Binder design against a Myxococcales YbjN domain-containing protein

A proline set within a helix marks this site on the YbjN domain-containing protein from a Myxococcales bacterium, amid nonpolar side chains edged by charged ones. The binder is a 63-residue minibinder that meets it with two helices. All structures and binding effects here are computed predictions, not laboratory measurements.

Target sequence: MSEPFVEQVTTMARDLGFTEVDPTDGTHVKISVPMDDAPGVDVFVRACGEMHGKEVLEFSSGGLRLPENDAEKMPLLILALQRNADVIFGHWGLDEEDQGSTLRVFHSQITETMDLPELRGAVLAVADEYSRVALAFAELLPSPG

Starting binder: SRRKKERHLAFLIDMAERLERQLEAFREAGPEKFKKPIEGTEIYLEKLRAAIRRLEEELAAEQ

Here is the predicted structure of the unmutated complex.
């Protein structure tokens, strides 16, 4: 059984012209955003809680894996915090996983009042900020290949 | 696109400036205490400066 926001977000995203919208197993929506001269970015949408009794949707990026060494990690964490002062929509958060530390972009909106421009804004802001920083960090970190 | 490269270059320059200030702050706070983050920041700056130079050359060649 899909959560109610899944149908709403899927329909709205397709109306906005996103061509790769996946309602998954009904617990979240994955929106794949193509980027100019860069890898595409997946944006994940899920219900994450309530604010004053209203459902809140979380928009998030994939993870940017940080170096395991704390001394190498610290300058990158500071850069992410500095970005939070400049971004309009979205913010970087540190996500601790079994495999190590990752940075993700997060954004939240109240489901009930979200319109098409707000959905587009949330998805593109998360994708754009992730892509921008990921490309820059690719210059700093070892290539996977 | 050229506009994408210009935006990326501007972003890298801003990042390098922030890392330079970060490096200065670590050194002022304690060069021995923060020796490892200083070394890491210096390595990142060298890589960023190289990337900036490469992008500047690419943009100049596209004129």
């Amino acid at each position: 059984m899909s959560e109610p926001f899944v149908e709403q977000v899927t329909t709205m995203a397709r109306d906005l012209g996103f061509t790769e919208v996946d309602p998954t197993d009904g617990t979240h929506v994955k929106i794949s955003v193509p980027m100019d001269d860069a890898p595409g970015v997946d944006v994940f949408v899920r219900a994450c809680g309530e604010m004053h009794g209203k459902e809140v949707l979380e928009f998030s990026s994939g993870g940017l894996r940080l170096p395991e060494n704390d001394a190498e990690k610290m300058p990158l964490l500071i850069l992410a915090l500095q970005r939070n002062a400049d971004v309009i929509f979205g913010h970087w958060g540190l996500d601790e996983e079994d495999q190590g530390s990752t940075l993700r972009v997060f954004h939240s909106q109240i489901t009930e009042t979200m319109d098409l421009p707000e959905l587009r804004g949330a998805v593109l802001a998360v994708a754009d900020e992730y892509s921008r920083v990921a490309l820059a960090f690719a210059e700093l970190l070892p290539s996977p290949g | 696109s050229r506009r994408k490269k210009e935006r990326h270059l501007a972003f890298l320059i801003d990042m390098a400036e922030r890392l330079e200030r970060q490096l200065e702050a670590f050194r002022e706070a304690g060069p021995e205490k923060f020796k490892k983050p200083i070394e890491g920041t210096e390595i990142y700056l060298e890589k960023l400066r190289a990337a900036i130079r490469r992008l500047e050359e690419e943009l100049a060649a596209e004129q």

Each candidate is compared with the template, the best design up to that point. Substitutions are always in the binder.

1. K36->M/L48->F changes two residues of the second helix: K36 rests against target A71, and L48 against target L140. The predicted verdict is an equivalent binder, so the template stays. M36 adds target D70 and F48 adds target A136 and E139, but binder M15 loses target A136 and F137. The gains and losses may cancel.

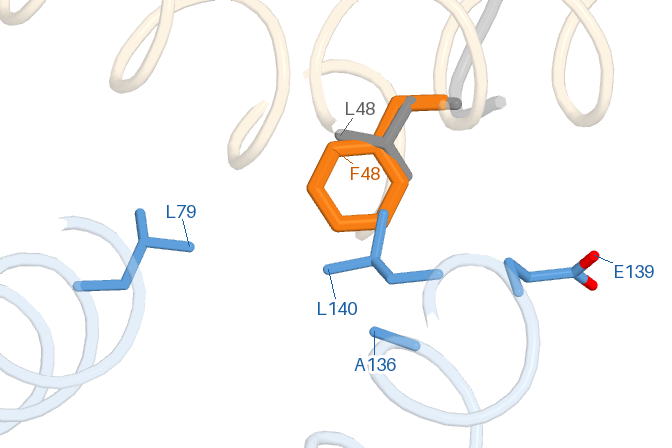
L48->F near target A136, E139 and L140, with the old side chain gray, the new one orange and target residues blue. Dashes in these pictures mark polar contacts in a single prediction; the text goes by what most predictions agree on, which may be fewer bonds.

2. Q22->I/L23->A alters the first helix, where Q22 lies against target P75 and I78 and hydrogen-bonds to the P75 backbone, while L23 makes no lasting contact. Honestly, this mutant looks like an improvement in predicted binding, and it becomes the template. I22 gives up the hydrogen bond but touches target P75, I78 and L79; A23 stays off the target. A nonpolar side chain probably suits this greasy patch, though neither substitution is tested alone.

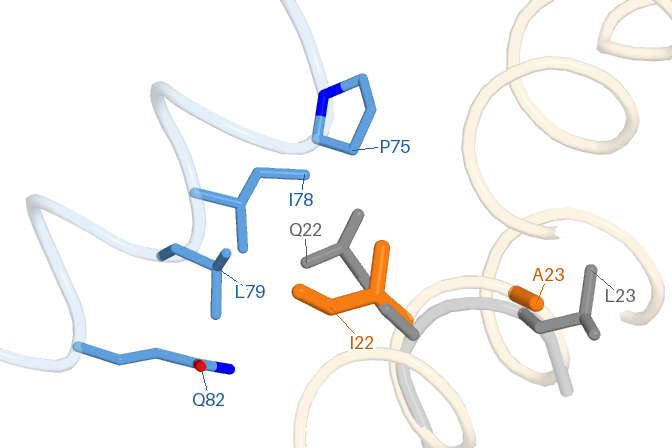
Q22->I/L23->A with target P75, I78, L79 and Q82.

3. S1->A/M15->Y replaces the terminal serine, whose backbone hydrogen-bonds to target D37, and a first-helix methionine lying on target L79 and A136. Given this pair, the model would expect diminished binding, and it is dropped. A1 keeps the backbone bond and Y15 adds target R83, but binder I22 loses target P75. The bulky ring may shift the helix, although the serine change could also contribute.

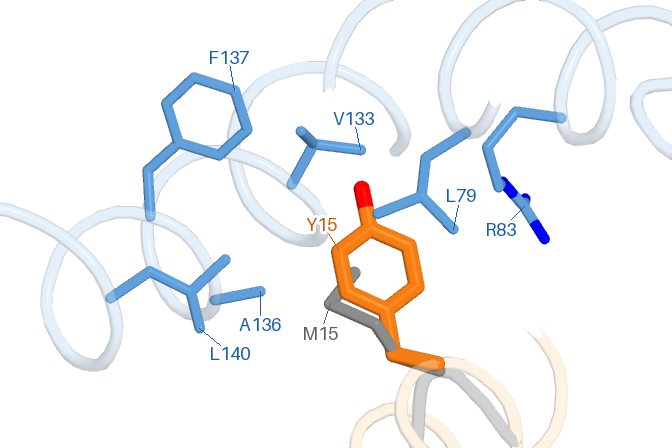
M15->Y among target L79, R83, A136 and F137.

4. K36->I replaces a lysine that now only grazes target A71. The predicted verdict is a severely impaired binder, and the lysine stays. I36 sits more firmly against A71, while binder I22 loses target P75. These small shifts do not explain so large a drop; possibly a beta-branched side chain fits this part of the helix poorly.

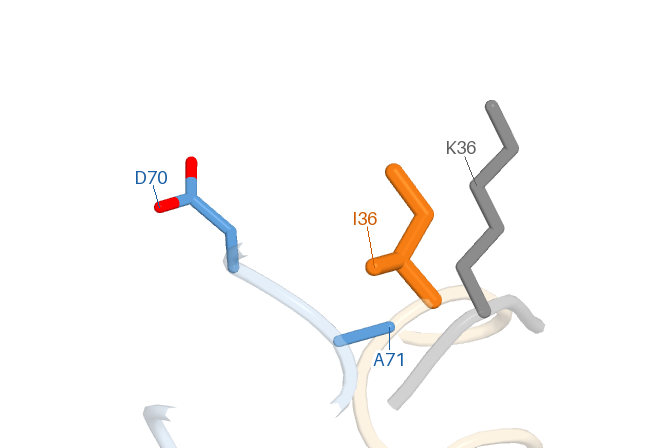
K36->I beside target D70 and A71.

5. Y44->R removes a second-helix tyrosine that nestles among target P75, L76, L140 and L141 and hydrogen-bonds to the backbone of target E72. In the prediction this looks like a big step backward, and the template stands. R44 forms a salt bridge with E72 and a hydrogen bond to the L140 backbone, a bond that binder K47 loses. It still touches L76 and L140, but not P75 or L141. A flexible, charged chain is probably a poor replacement for a broad ring in this nonpolar hollow.

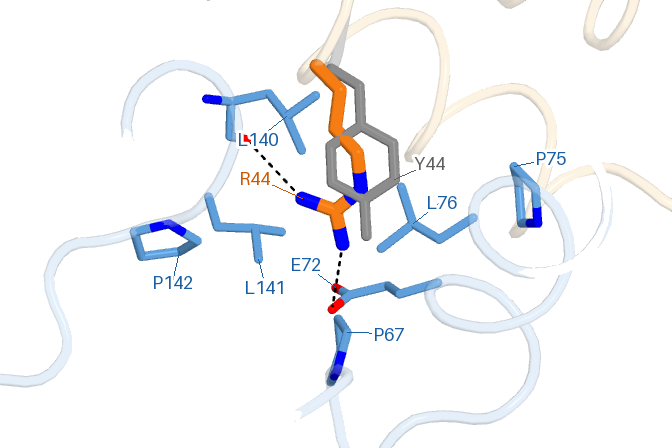
Y44->R with target E72, P75, L76, L140 and L141.

6. M15->L/Y44->Q exchanges the methionine on target L79 and A136 together with the tyrosine in that hollow. The model expects weaker binding, so neither is kept. L15 only skims target L79, A136 and F137. Q44 preserves the bond to the target E72 backbone but, of the nonpolar contacts, retains only L76. Thinner packing at either position could account for the decline.

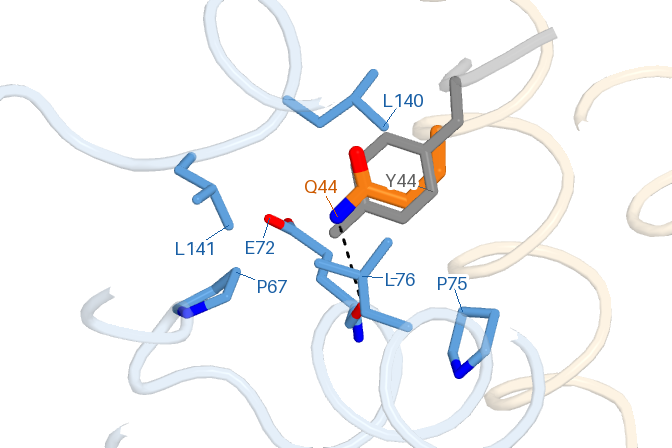
Y44->Q with target E72, P75, L76 and L140.

7. Y44->H/A51->L changes the same tyrosine and, two turns along, an alanine touching target E139. The predicted verdict is an impaired binder, and the template is unchanged. H44 keeps the backbone bond and lies against target E72, L76 and L140, but misses P75 and L141. L51 touches only E139, as alanine does. The smaller, more polar ring probably underfills the hollow, though the two effects are not separated.

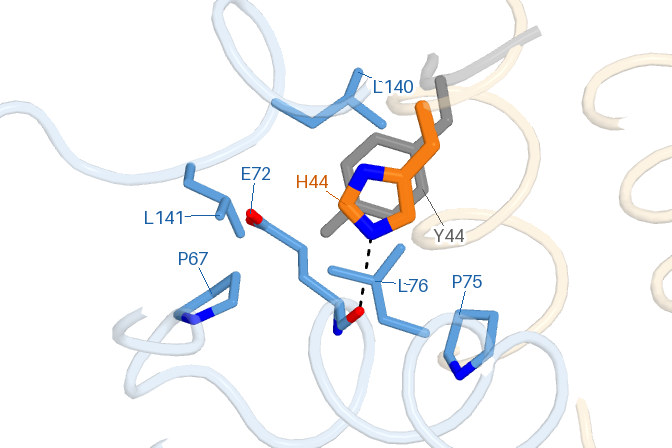
Y44->H with target E72, P75, L76 and L141.

8. P37->H replaces a second-helix proline that contacts target A71 in the template. The mutant looks like a step forward in modelled binding and becomes the new template. H37 spans target A71 and M74. Elsewhere, binder S1 gains a hydrogen bond to target D36 and binder F26 loses target I78. The ring probably covers this edge of the site better, and removing proline may also ease the helix.

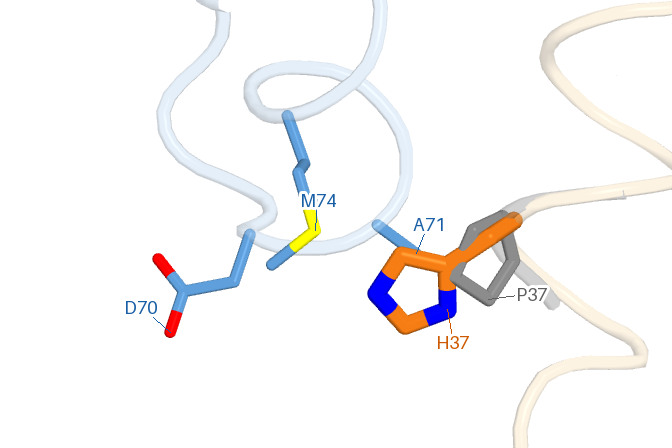
P37->H beside target D70, A71 and M74.

9. K36->E/G40->A changes the lysine that grazes target A71 and a glycine one turn later with no stable target contact. Given both, the model would expect improved binding, and the pair is carried forward. E36 remains marginal to the interface, while A40 meets target E72. Its methyl group may fill a small gap and steady the helix, but the glutamate's share of the gain is unknown.

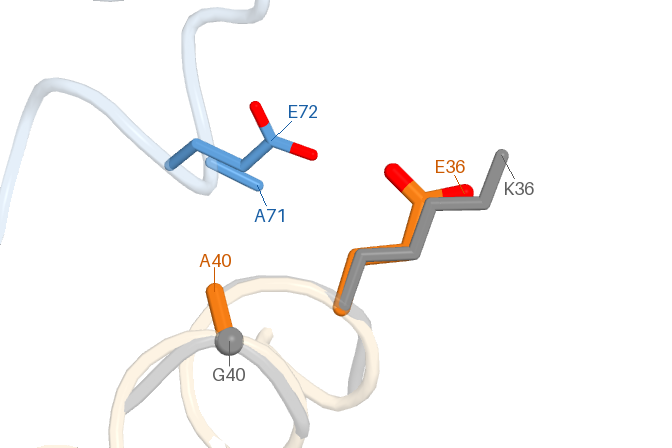
K36->E/G40->A near target A71 and E72.

10. L12->I swaps a first-helix leucine resting on target A136 for its isomer. The predicted verdict is an equivalent binder, so leucine stays. I12 holds the same contact, with minor gains and losses among other residues. Either shape seems adequate to cover the small alanine.

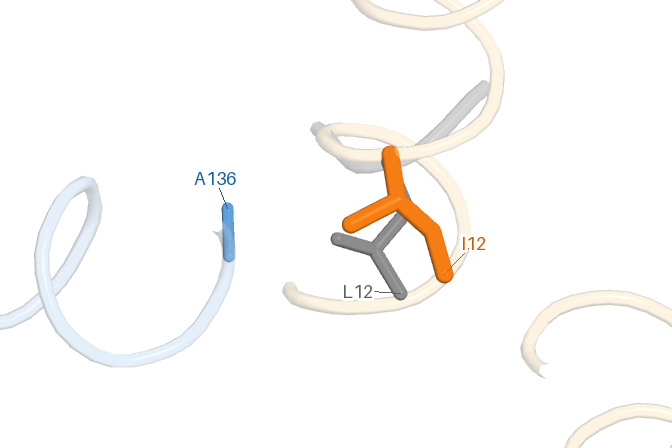
L12->I against target A136.

11. K4->A shortens a lysine early in the first helix that hydrogen-bonds to the backbone of target D36. Honestly, the prediction looks like a wash, and the template is retained. A4 loses the bond and instead touches target D36 and D37. A hydrogen bond to this loop probably adds little, since water can compete for it.

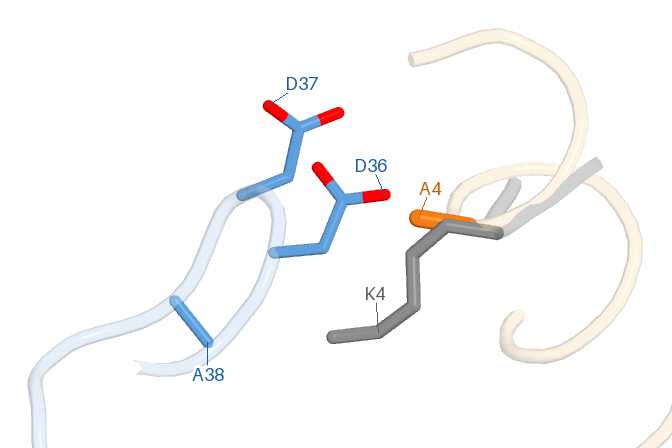
K4->A beside target D36, D37 and A38.

12. K47->R replaces a second-helix lysine that leans on target L140 and hydrogen-bonds to its backbone. The model expects unaltered binding, and lysine remains. R47 reproduces both interactions, suggesting that either long, basic side chain can do this job.

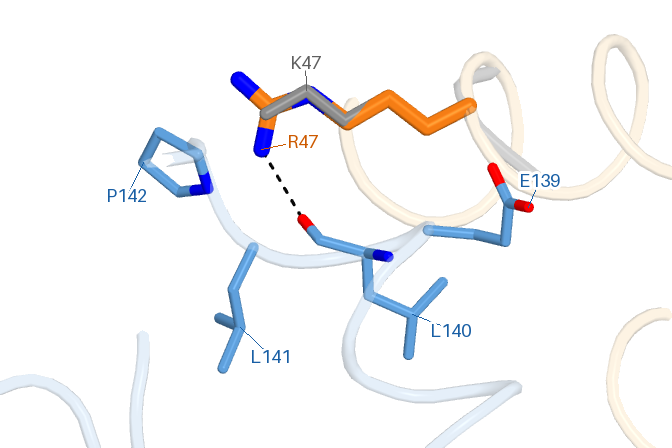
K47->R with target E139, L140 and L141.

13. K4->F/R18->A removes the lysine bonded to the target D36 backbone and a first-helix arginine that lies across target L79 and Q82 and forms a salt bridge with target D86. The predicted verdict is a comparable binder, so the template holds. F4 contacts target D37 and L135, while A18 loses the bridge and just brushes L79 and Q82. Either the bridge is worth little or the new phenylalanine compensates.

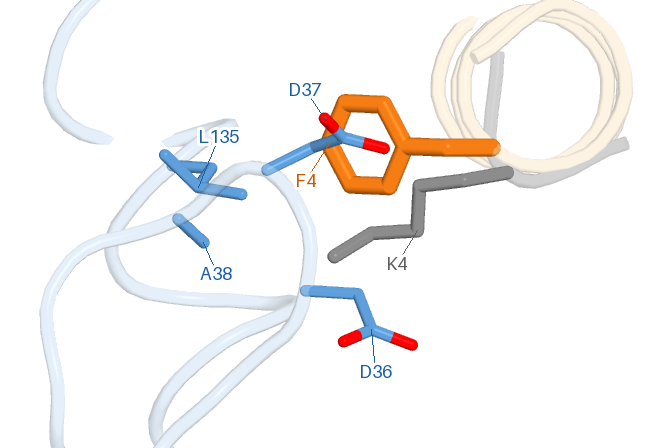
K4->F with target D36, D37 and L135.

14. R18->M/F26->A changes that arginine and a first-helix phenylalanine resting on target M74. This looks like a step backward in predicted binding and is set aside. M18 keeps target L79 and Q82 without the salt bridge, and A26 no longer reaches the target. Binder I22 also loses target P75, and binder H37 trades target A71 for P75. Because candidate 13 tolerates losing the bridge, the missing ring is the likelier cause, though it is not isolated.

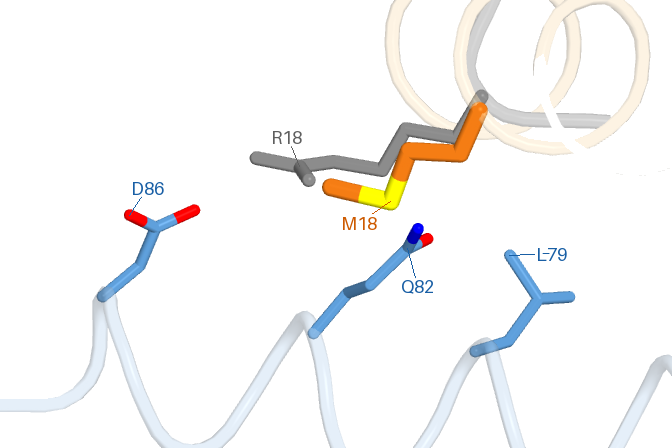
R18->M with target L79, Q82 and D86.

15. E36->L/T41->I alters two second-helix residues that lightly brush target A71 and P75, respectively. Given these, the model would expect essentially unchanged binding, and they are not adopted. L36 stays peripheral. I41 settles against P75, but binder I22 and Y44 both lose that proline, and Y44 also loses target L141. The new packing seems to displace existing packing rather than add to it.

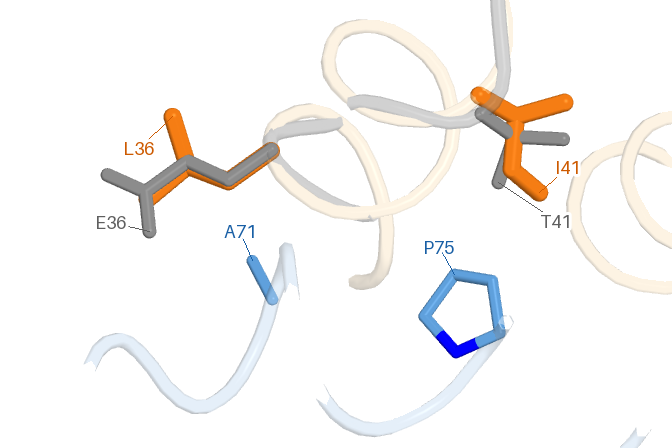
E36->L/T41->I near target A71 and P75.

16. H37->Y/Y44->N replaces the histidine on target A71 and M74 and the tyrosine lodged between target E72, P75, L76, L140 and L141. The predicted verdict is an impaired binder, and the template stays. Y37 adds target D70, but N44 loses the backbone bond and touches only L140. Binder M15 and F26 lose target L79 and M74, respectively. The emptied hollow is the probable cause, consistent with the other substitutions at 44.

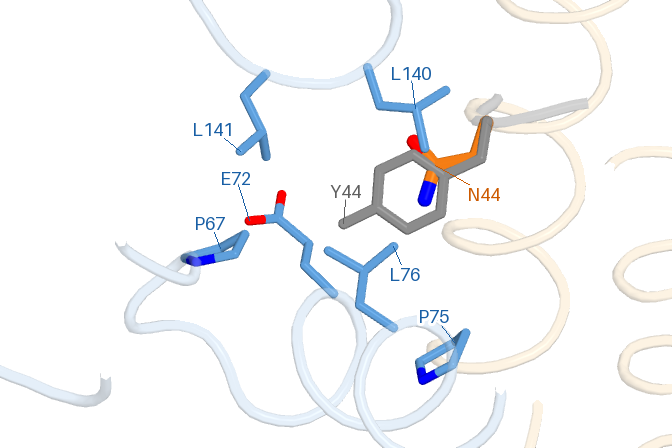
Y44->N with target E72, P75, L76, L140 and L141.

The best design overall is candidate 9, carrying Q22->I/L23->A/K36->E/P37->H/G40->A. It is predicted to bind far better than the starting design, and its modelled interface is a confident one.

Final binder: SRRKKERHLAFLIDMAERLERIAEAFREAGPEKFKEHIEATEIYLEKLRAAIRRLEEELAAEQ

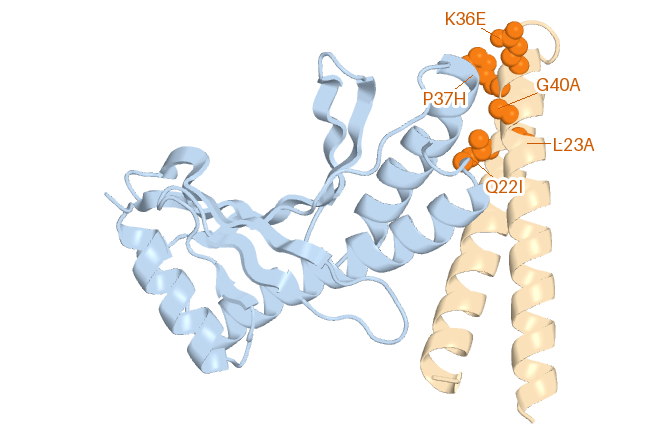
The final complex, with the target pale blue, the binder pale orange and side chains that differ from the start as orange spheres.

The predictions favor close nonpolar packing around target P75. The clearest preference is for tyrosine at binder position 44, whose ring meets target P75, L76, L140 and L141 while it bonds to the E72 backbone. Every candidate replacing it fares worse, although only arginine is tested alone. Histidine is favored over proline at binder 37, against target A71 and M74. Evidence from paired substitutions supports isoleucine at 22 on target P75, I78 and L79, alanine at 40 beside target E72, methionine at 15, and phenylalanine at 26 on target M74. Binder F11, L19 and L48 complete the nonpolar face, though the first two are never varied.

Other positions look more forgiving: binder 12 accepts leucine or isoleucine, 47 accepts lysine or arginine, and the polar contacts from 4 and perhaps 18 appear dispensable. The predictions argue against isoleucine at 36, against trading the ring at 44 for a salt bridge, and against expecting a gain from bulk that displaces neighboring contacts.